# Nanobody variants against a Peptidase S24/S26A/S26B/S26C domain-containing protein

A loop phenylalanine, with a proline and a tryptophan nearby, marks the site on this Peptidase S24/S26A/S26B/S26C domain-containing protein from Intrasporangiaceae. All structures and outcomes here are computed predictions, untested by experiment.

Target sequence: MDLDLLHGRRDPLTVALPFALVRVTGASMEPTLRAGDLLLARRGASVRPGDVVLCDLPPDPWGRPRPTAVKRVTGTDPDDPGRWWVESDDPRAGVSSFDPTVGSLPPEAVHARVILRVRCRKWDLRVRRVGPAPARD

Starting nanobody (VHH) sequence: QLQLVESGGGLVQAGGSMRLSCAASGFTDIVFMGWHRQAPGKQRELVAKILLGIPIYDDSVKGRFTISRDNTKNTVYLQMNSLKVEDTAVYYCAATVRRGSGGKNYWGQGTQVTVSS

Predicted structure:
């Protein structure tokens, strides 16, 4: 479920760039994303329901920071429409807005929209746009 | 009005049993219900939840606690057996509902469970 950032170098161009490359390390977005997938995300992009995003979840109950997460925005908080509701594509995996310690996220916590994933299988490379959530239940 | 009302807490001796109830009124489309607890001087932590019909437990309570849900009463239960002093805490019911394409979490007011040695 943890997002692994490939980009650990402190490059001035990277700080200015509107894109991020990240590697999926967890299973919470299966079947849409699998561990080992490489994601291209656009920082600061506008977000709509259905988008897959990079987001920061609140600290865990022990006050420890959680890693940057990959989640799907499914909607908003009905009592605060400026806040996003985020879910795992695998509802049995990961931490999402369904966890009462997380809830809805402020807009600044949702900081990039995932636009592509690259999946290598053996030497067979597959690039795909990341689209709406698969049908649930 | 949307409400979660916990009941069943109180004082019990170590080794004893207790059953907590949480009645959800006014809710539709409940995705999951569960229990968290907060001991004095500690942070609130998950005890148990039911997600898509599957119970999930914190390791510290596995084998001793059982969560169940009565869909006809929209009520979740926590059966607590073999209670230890370390189980002393305020127990909070939590429920998550889907609203449109989004959702919302709700907490109950909490019920005190005290386990005496």
């Amino acid at each position: 479920m943890d997002l692994d950032l490939l980009h650990g170098r402190r490059d001035p161009l990277t700080v200015a760039l509107p894109f991020a490359l990240v590697r999926v390390t967890g299973a919470s977005m299966e079947p849409t994303l699998r561990a080992g997938d490489l994601l291209l995300a656009r920082r600061g992009a506008s977000v709509r329901p259905g988008d897959v995003v990079l987001c920061d979840l609140p600290p865990d109950p022990w006050g420890r920071p959680r890693p940057t997460a990959v989640k799907r925005v499914t909607g908003t908080d009905p009592d605060d429409p400026g806040r996003w509701w985020v879910e795992s594509d695998d509802p049995r995996a990961g931490v999402s807005s369904f966890d009462p310690t997380v809830g809805s996220l402020p807009p600044e916590a949702v900081h990039a929209r995932v636009i592509l994933r690259v999946r290598c299988r053996k030497w067979d490379l597959r690039v795909r746009r990341v689209g709406p959530a698969p049908a649930r239940d | 009005q949307l409400q979660l009302v916990e009941s069943g807490g109180g004082l019990v001796q170590a080794g004893g049993s207790m059953r907590l109830s949480c009645a959800a009124s006014g809710f539709t489309d409940i995705v999951f219900m569960g229990w968290h607890r907060q001991a004095p001087g500690k942070q609130r932590e998950l005890v148990a939840k039911i997600l898509l019909g599957i119970p999930i437990y914190d390791d510290s309570v596995k084998g001793r606690f059982t969560i169940s849900r009565d869909n006809t009463k929209n009520t979740v239960y926590l059966q607590m057996n073999s209670l230890k002093v370390e189980d002393t805490a305020v127990y909070y019911c939590a429920a998550t509902v889907r609203r449109g394409s989004g959702g919302k979490n709700y907490w109950g007011q909490g019920t005190q469970v005290t386990v005496s040695s």

Numbering is sequential along each chain and follows no antibody scheme. Target residues are labelled as such, and all others belong to the binder.

In the starting design, Val31 and Phe32 of CDR1 and Thr96 of CDR3 gather around target Phe98, while His36, Ala94, Asn105 and Trp107 meet target Pro100. CDR2 lies against target Arg92, and CDR3 forms salt bridges with target Asp79 and Glu87.

Mutant 1. Val31Trp/Leu51Lys/Gly103Asn/Asn105Tyr alters all three CDRs. Val31 rests on target Phe98, Leu51 meets target Arg92, and Gly103 skims the surface, while Asn105 contacts target Pro100 and hydrogen-bonds to the backbone of target Ser97. Predicted binding is greatly reduced relative to the start. The mutant cannot be placed reliably on the target. Added bulk may crowd the interface, but no single replacement can be blamed.

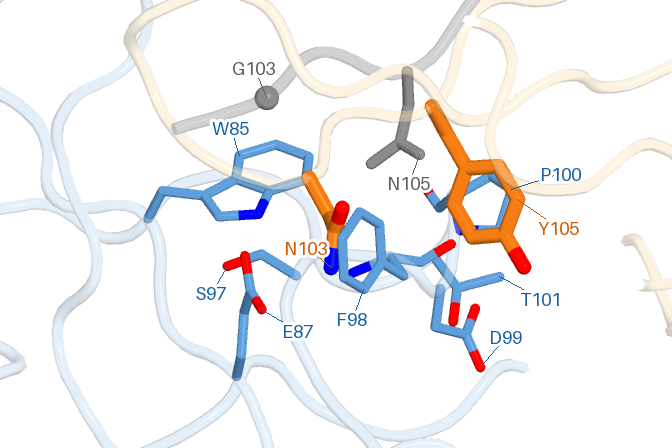
Asn105Tyr and Gly103Asn laid onto the earlier pose near target Trp85, Ser97 and Pro100, with old side chains gray, new ones orange and target residues blue. Dashes in these pictures mark polar contacts in a single prediction; the text counts only contacts that most of the models share.

Mutant 2. Lys104Phe replaces the CDR3 lysine that lies against target Asp79 and forms a salt bridge with it. The mutant is expected to be a weaker binder than the start. Its pose is uncertain, but a phenyl ring cannot pair with a carboxylate, so the lost charge is a plausible cause.

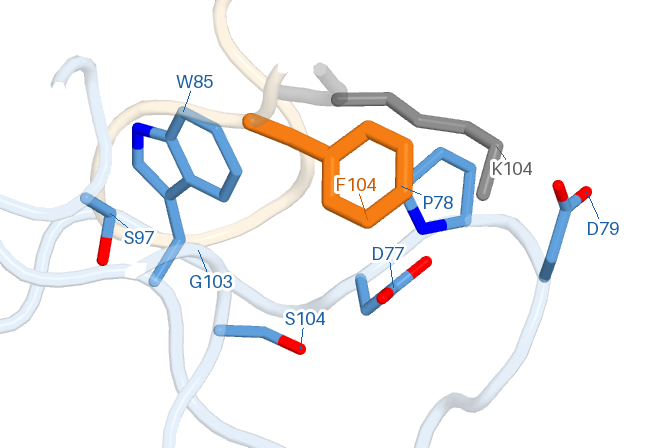
Lys104Phe laid onto the earlier pose, beside target Asp77, Pro78 and Asp79.

Mutant 3. Ser101Ile changes a CDR3 serine that hydrogen-bonds with target Thr74, a strand residue. The calculation disfavors it and yields no dependable complex. Isoleucine lacks the hydroxyl and branches close to the main chain, which may hinder the loop's approach to the strand.

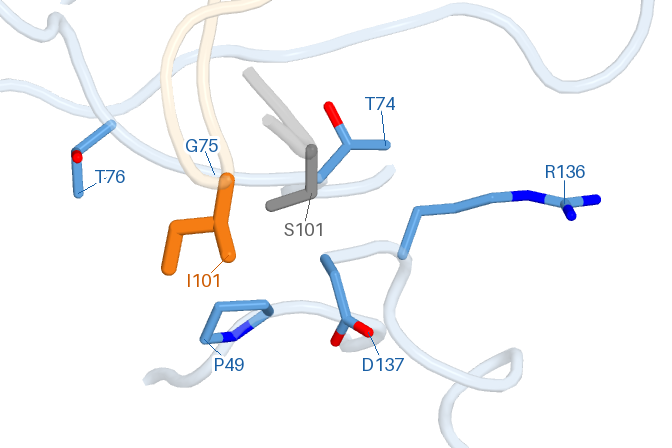
Ser101Ile with target Thr74, Gly75 and Thr76.

Mutant 4. Arg99Asn shortens and neutralizes a CDR3 side chain that leans on target Pro78. The replacement is predicted to be deleterious, leaving the start as the best design so far. No trustworthy pose shows why, although less reach or less positive charge near target Asp77 and Asp79 could matter.

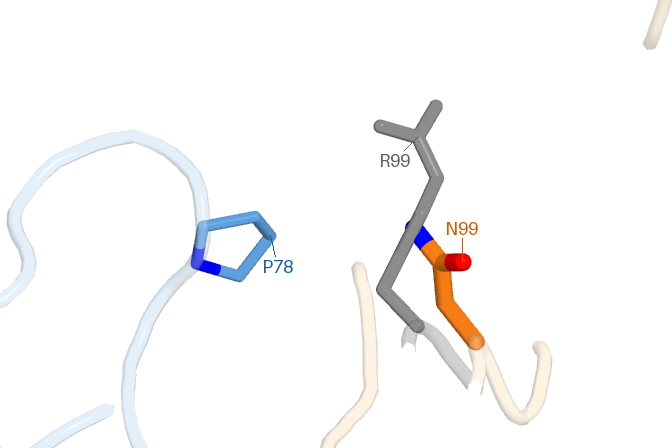
Arg99Asn with target Pro78.

Mutant 5. Ser101Gly removes the side chain that hydrogen-bonds to the backbone of target Thr74. Predicted binding is greatly improved, and this becomes the best design so far. Gly101 still bonds to that threonine through its own backbone. Since it gains no contact, the benefit may come from glycine's small size or conformational freedom letting the loop settle against the strand.

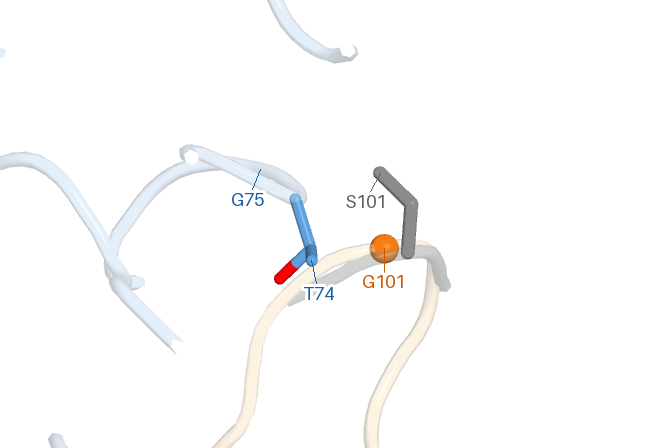
Ser101Gly with target Thr74 and Gly75.

Mutant 6. Leu51Thr alters a CDR2 leucine that, in the Gly101 design, sits against target Phe98. This mutant is strongly disfavored by the calculation and is dropped. Thr51 makes no consistent contact with the target, suggesting that it is too short and polar to cover the ring as leucine does.

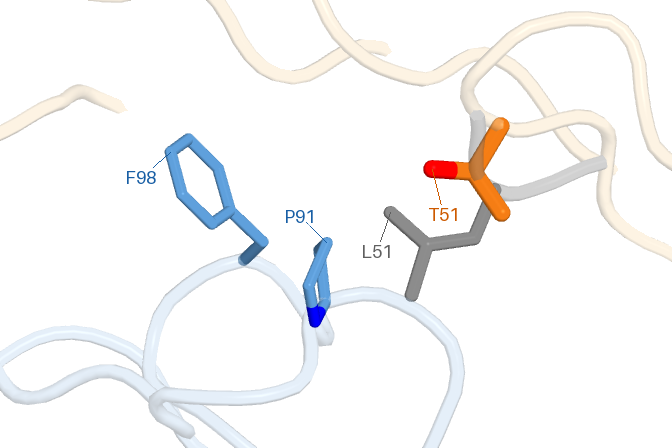
Leu51Thr with target Pro91 and Phe98.

Mutant 7. Phe32Tyr adds a hydroxyl to a CDR1 ring that now touches target Pro100. The result is expected to be a stronger binder and is carried forward with Gly101. Tyr32 spans target Phe98 and Pro100, and Arg98 also reaches target Phe98, although His36 loses touch with the proline. Fuller enclosure of the target phenylalanine is a likely reason.

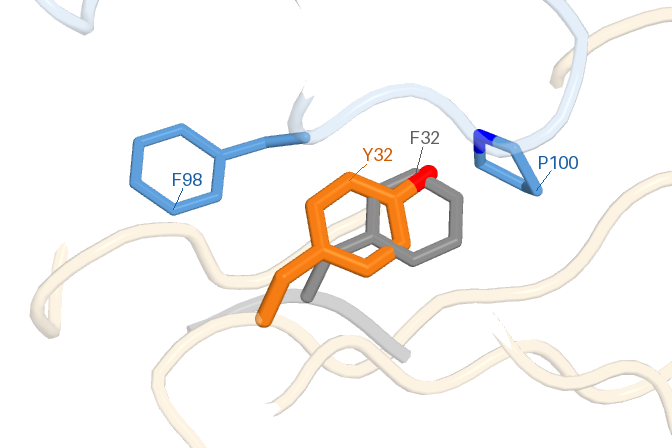
Phe32Tyr with target Phe98 and Pro100.

Mutant 8. Tyr32Arg/Leu52Ile/Gly101Arg/Gly103Leu replaces the ring on target Phe98 and Pro100, a leucine on target Pro91, the glycine bonded to target Thr74 and a glycine grazing target Pro78 and Trp85. Predicted binding is sharply reduced, and none of the replacements is kept. The nanobody sits differently, with Arg32 pairing with target Asp77 and Asp79, Ile52 on target Pro100, and Leu103 on target Pro78 and Trp85. Arg101 makes only glancing contact. The new interactions apparently cannot substitute for the earlier fit, though individual effects are inseparable.

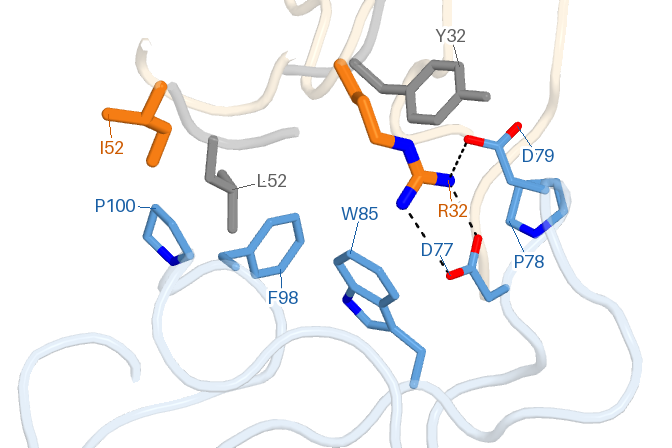
Tyr32Arg and Leu52Ile near target Asp77, Asp79 and Pro100, with the earlier binder laid onto the mutant's pose.

Mutant 9. Arg98Lys keeps the charge of a CDR3 residue that pairs with target Glu87 and lies on target Phe98. It is predicted to be deleterious, so arginine stays. Lysine retains both interactions, but Thr96 loses its hydrogen bond to the backbone of target Phe98, Ile54 leaves target Pro91, and Trp107 leaves target Thr101. Arginine's longer reach and flat guanidinium group may help position the wider interface.

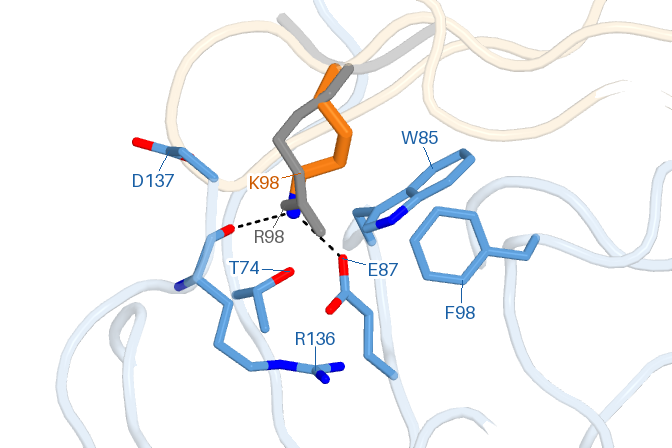
Arg98Lys with target Trp85, Glu87 and Phe98.

Mutant 10. Gly101Tyr puts a large ring on the residue whose backbone bonds to target Thr74. A weaker binder is expected, and glycine is retained. Tyr101 loses that bond and only brushes the target, while Gln43 and Ile54 part from target Trp62 and Pro91, respectively. As with isoleucine, bulk here seems to obstruct a close approach.

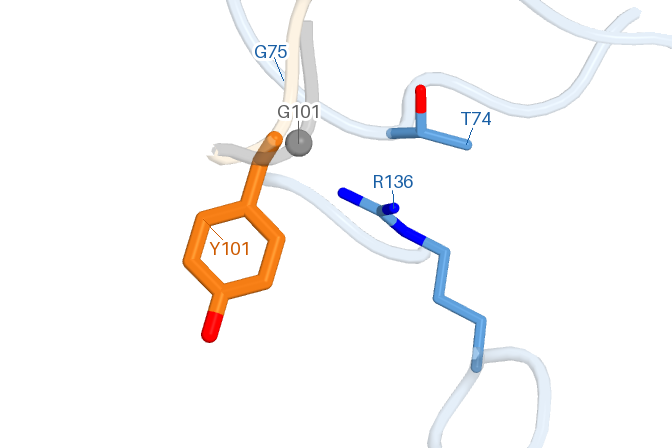
Gly101Tyr with target Thr74, Gly75 and Arg136.

Mutant 11. Leu52Asp/Ile54Val/Ile56Tyr/Gly101Ser changes three CDR2 residues that together cover target Pro91 and Arg92, and restores serine beside target Thr74. Predicted binding is essentially unchanged, so mutant 7 remains the best design so far. Val54 still meets target Arg92 and Ser101 keeps the backbone bond, but Asp52 and Tyr56 make little or no contact. Tyr32 gains a contact with target Asp99, and Lys49 a salt bridge to it. Given the earlier preference for Gly101, gains and losses may be cancelling.

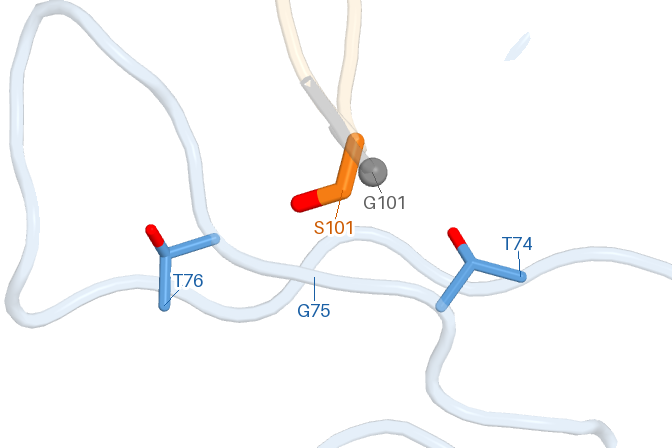
Gly101Ser with target Thr74, Gly75 and Thr76.

Mutant 12. Ile54Trp enlarges a CDR2 side chain that touches target Pro91 and Arg92. The replacement is predicted to be neutral and is not adopted. Trp54 keeps only the arginine contact, and Arg98 comes near the like charge of target Arg136. Position 54 appears to tolerate extra bulk without profiting from it.

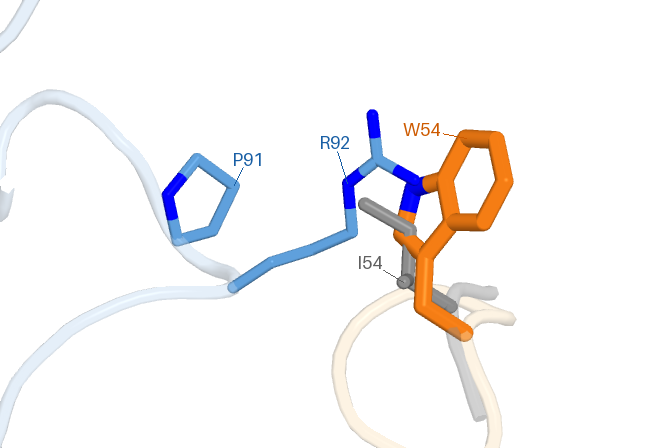
Ile54Trp with target Pro91 and Arg92.

Mutant 13. Leu52Tyr/Ile56Asn/Thr96Ser/Gly102Ser spans CDR2 and CDR3. Leu52 meets target Pro91, Ile56 meets target Arg92, Thr96 contacts target Trp85 and Phe98, and Gly102 lightly touches the strand around target Thr76. The calculation favors the combination, making it the best design so far. Tyr52 reaches target Phe98, Ser96 keeps the hydrogen bond to that residue's backbone, and Asn56 largely withdraws. Ser102 bonds to the backbone of target Thr76, and Gly101 adds a main-chain bond with target Gly75. Closer strand pairing and aromatic contact may outweigh losses such as Arg99 leaving target Pro78, but no replacement can be credited alone.

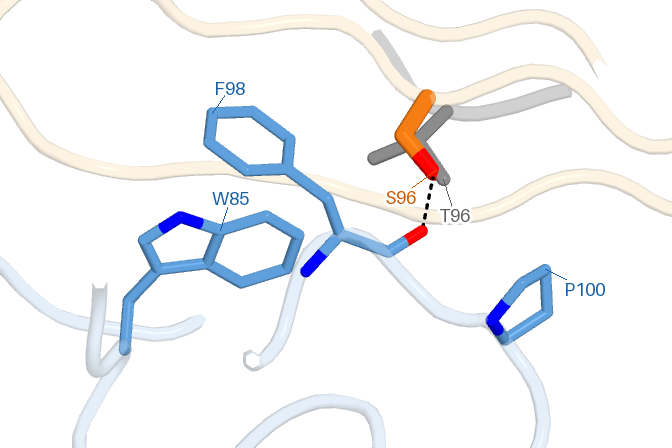
Thr96Ser with target Trp85, Phe98 and Pro100.

Mutant 14. Gly103Trp adds an indole to a CDR3 residue that now shares a main-chain hydrogen bond with target Thr76. The mutant is expected to be a much weaker binder and is set aside. Trp103 keeps that bond, adds one to target Thr74 and contacts target Trp85 and Phe98. However, Arg98 loses its salt bridge with target Glu87, and Tyr32 leaves target Asp99. The indole probably displaces interactions worth more than those it adds.

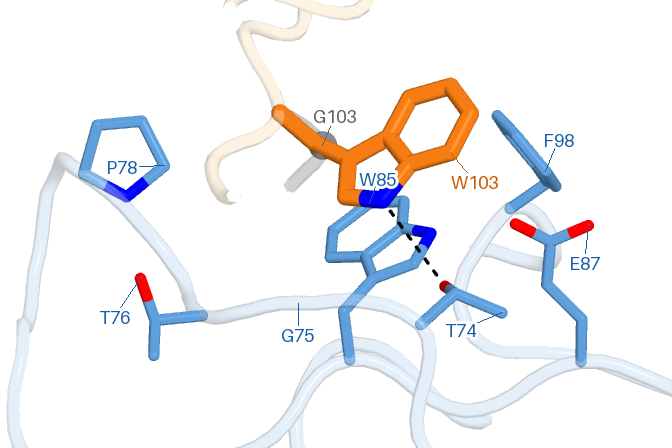
Gly103Trp with target Thr74, Thr76, Trp85, Glu87 and Phe98.

Mutant 15. Asn56Arg lengthens a CDR2 residue that scarcely reaches target Arg92. Predicted binding is about the same, and Asn56 stays. Arg56 lies along the target arginine and hydrogen-bonds to its backbone, but repulsion between the two positive charges may offset those gains.

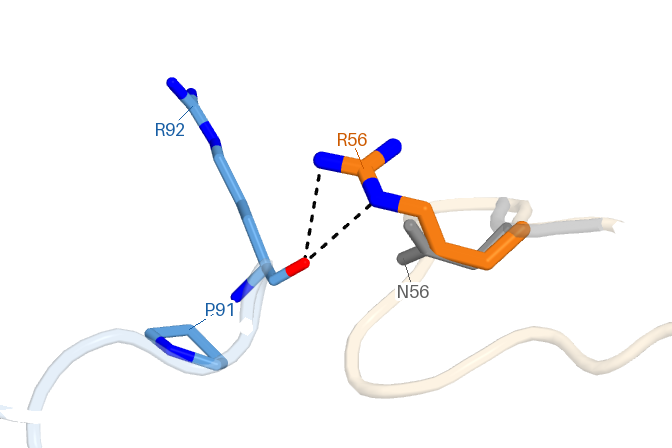
Asn56Arg with target Pro91 and Arg92.

Mutant 16. Arg98Leu removes the charge from the residue that pairs with target Glu87 and rests on target Phe98. It is predicted to be highly deleterious and is not kept. Leu98 contacts target Trp85 and Phe98, and Tyr52 hydrogen-bonds to target Glu87, but the salt bridge is gone, as is the bond from Asn105 to the backbone of target Phe98. Hydrophobic contact seems a poor substitute for the ion pair, consistent with lysine's smaller penalty.

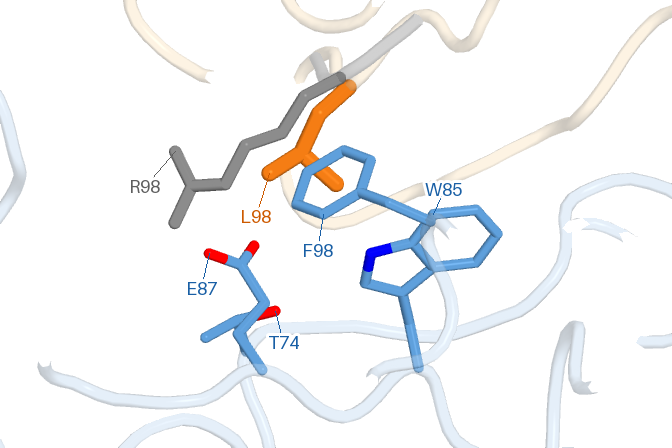
Arg98Leu with target Trp85, Glu87 and Phe98.

Mutant 17. Tyr32Gln/Gly101Ile/Ser102Asp/Asn105Ile replaces the ring covering target Phe98 to Pro100, two residues bonded along target Thr74 to Thr76, and the amide bonded to the backbone of target Ser97 and Phe98. The calculation strongly disfavors this set, and it is discarded. No reliable pose emerges. Lost hydrogen bonds, lost aromatic contact and bulk at position 101 could all contribute.

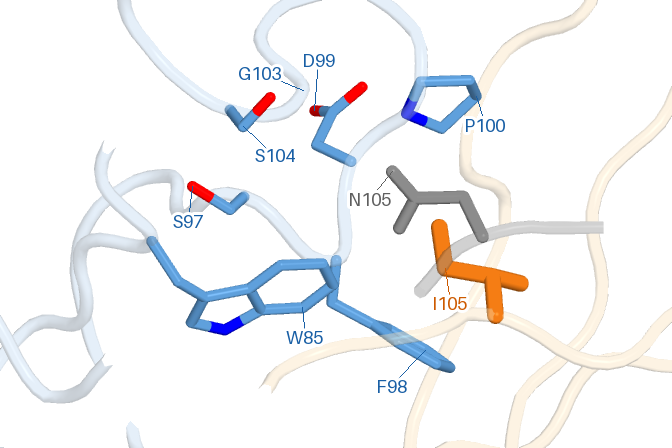
Asn105Ile with target Trp85, Ser97, Phe98 and Pro100.

The best design overall is mutant 13, which carries Phe32Tyr/Leu52Tyr/Ile56Asn/Thr96Ser/Ser101Gly/Gly102Ser. Its interface is modelled with confidence, and it is expected to be a much stronger binder than the start.

Final sequence: QLQLVESGGGLVQAGGSMRLSCAASGFTDIVYMGWHRQAPGKQRELVAKILYGIPNYDDSVKGRFTISRDNTKNTVYLQMNSLKVEDTAVYYCAASVRRGGSGKNYWGQGTQVTVSS

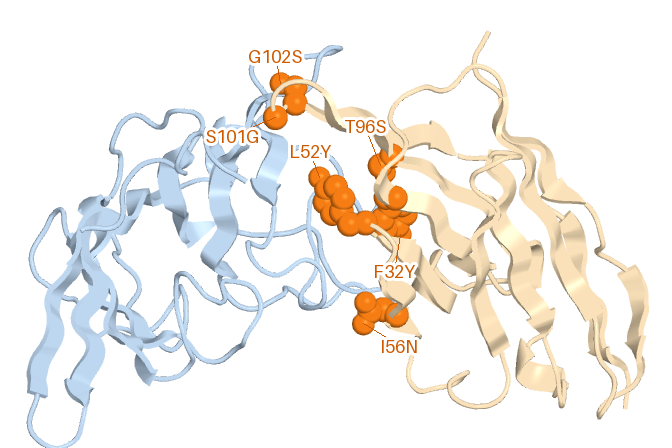
The whole final complex, with the target pale blue, the binder pale orange and side chains that differ from the start as orange spheres.

The predictions favor a binder that surrounds target Phe98 and Pro100 with aromatic and aliphatic side chains. Tyrosine is preferred to phenylalanine at position 32, and leucine to threonine at 51. Val31, Tyr52 and Trp107 add to this cover, while the small polar Ser96 and Asn105 bond to the target loop's backbone, although none of these is tested alone.

Along target Thr74 to Thr76, the calculation prefers a compact stretch of CDR3 that can make backbone hydrogen bonds, with glycines at 101 and 103 flanking Ser102. It also favors arginine at 98 for target Glu87, lysine at 104 for target Asp79, and arginine over asparagine at 99. Positions 54 and 56, near target Arg92, appear more permissive. The changes to avoid, on these predictions, are bulk at 101 or 103, a short polar residue at 51, and loss of CDR3's positive charges, even when the replacement makes new contacts of its own.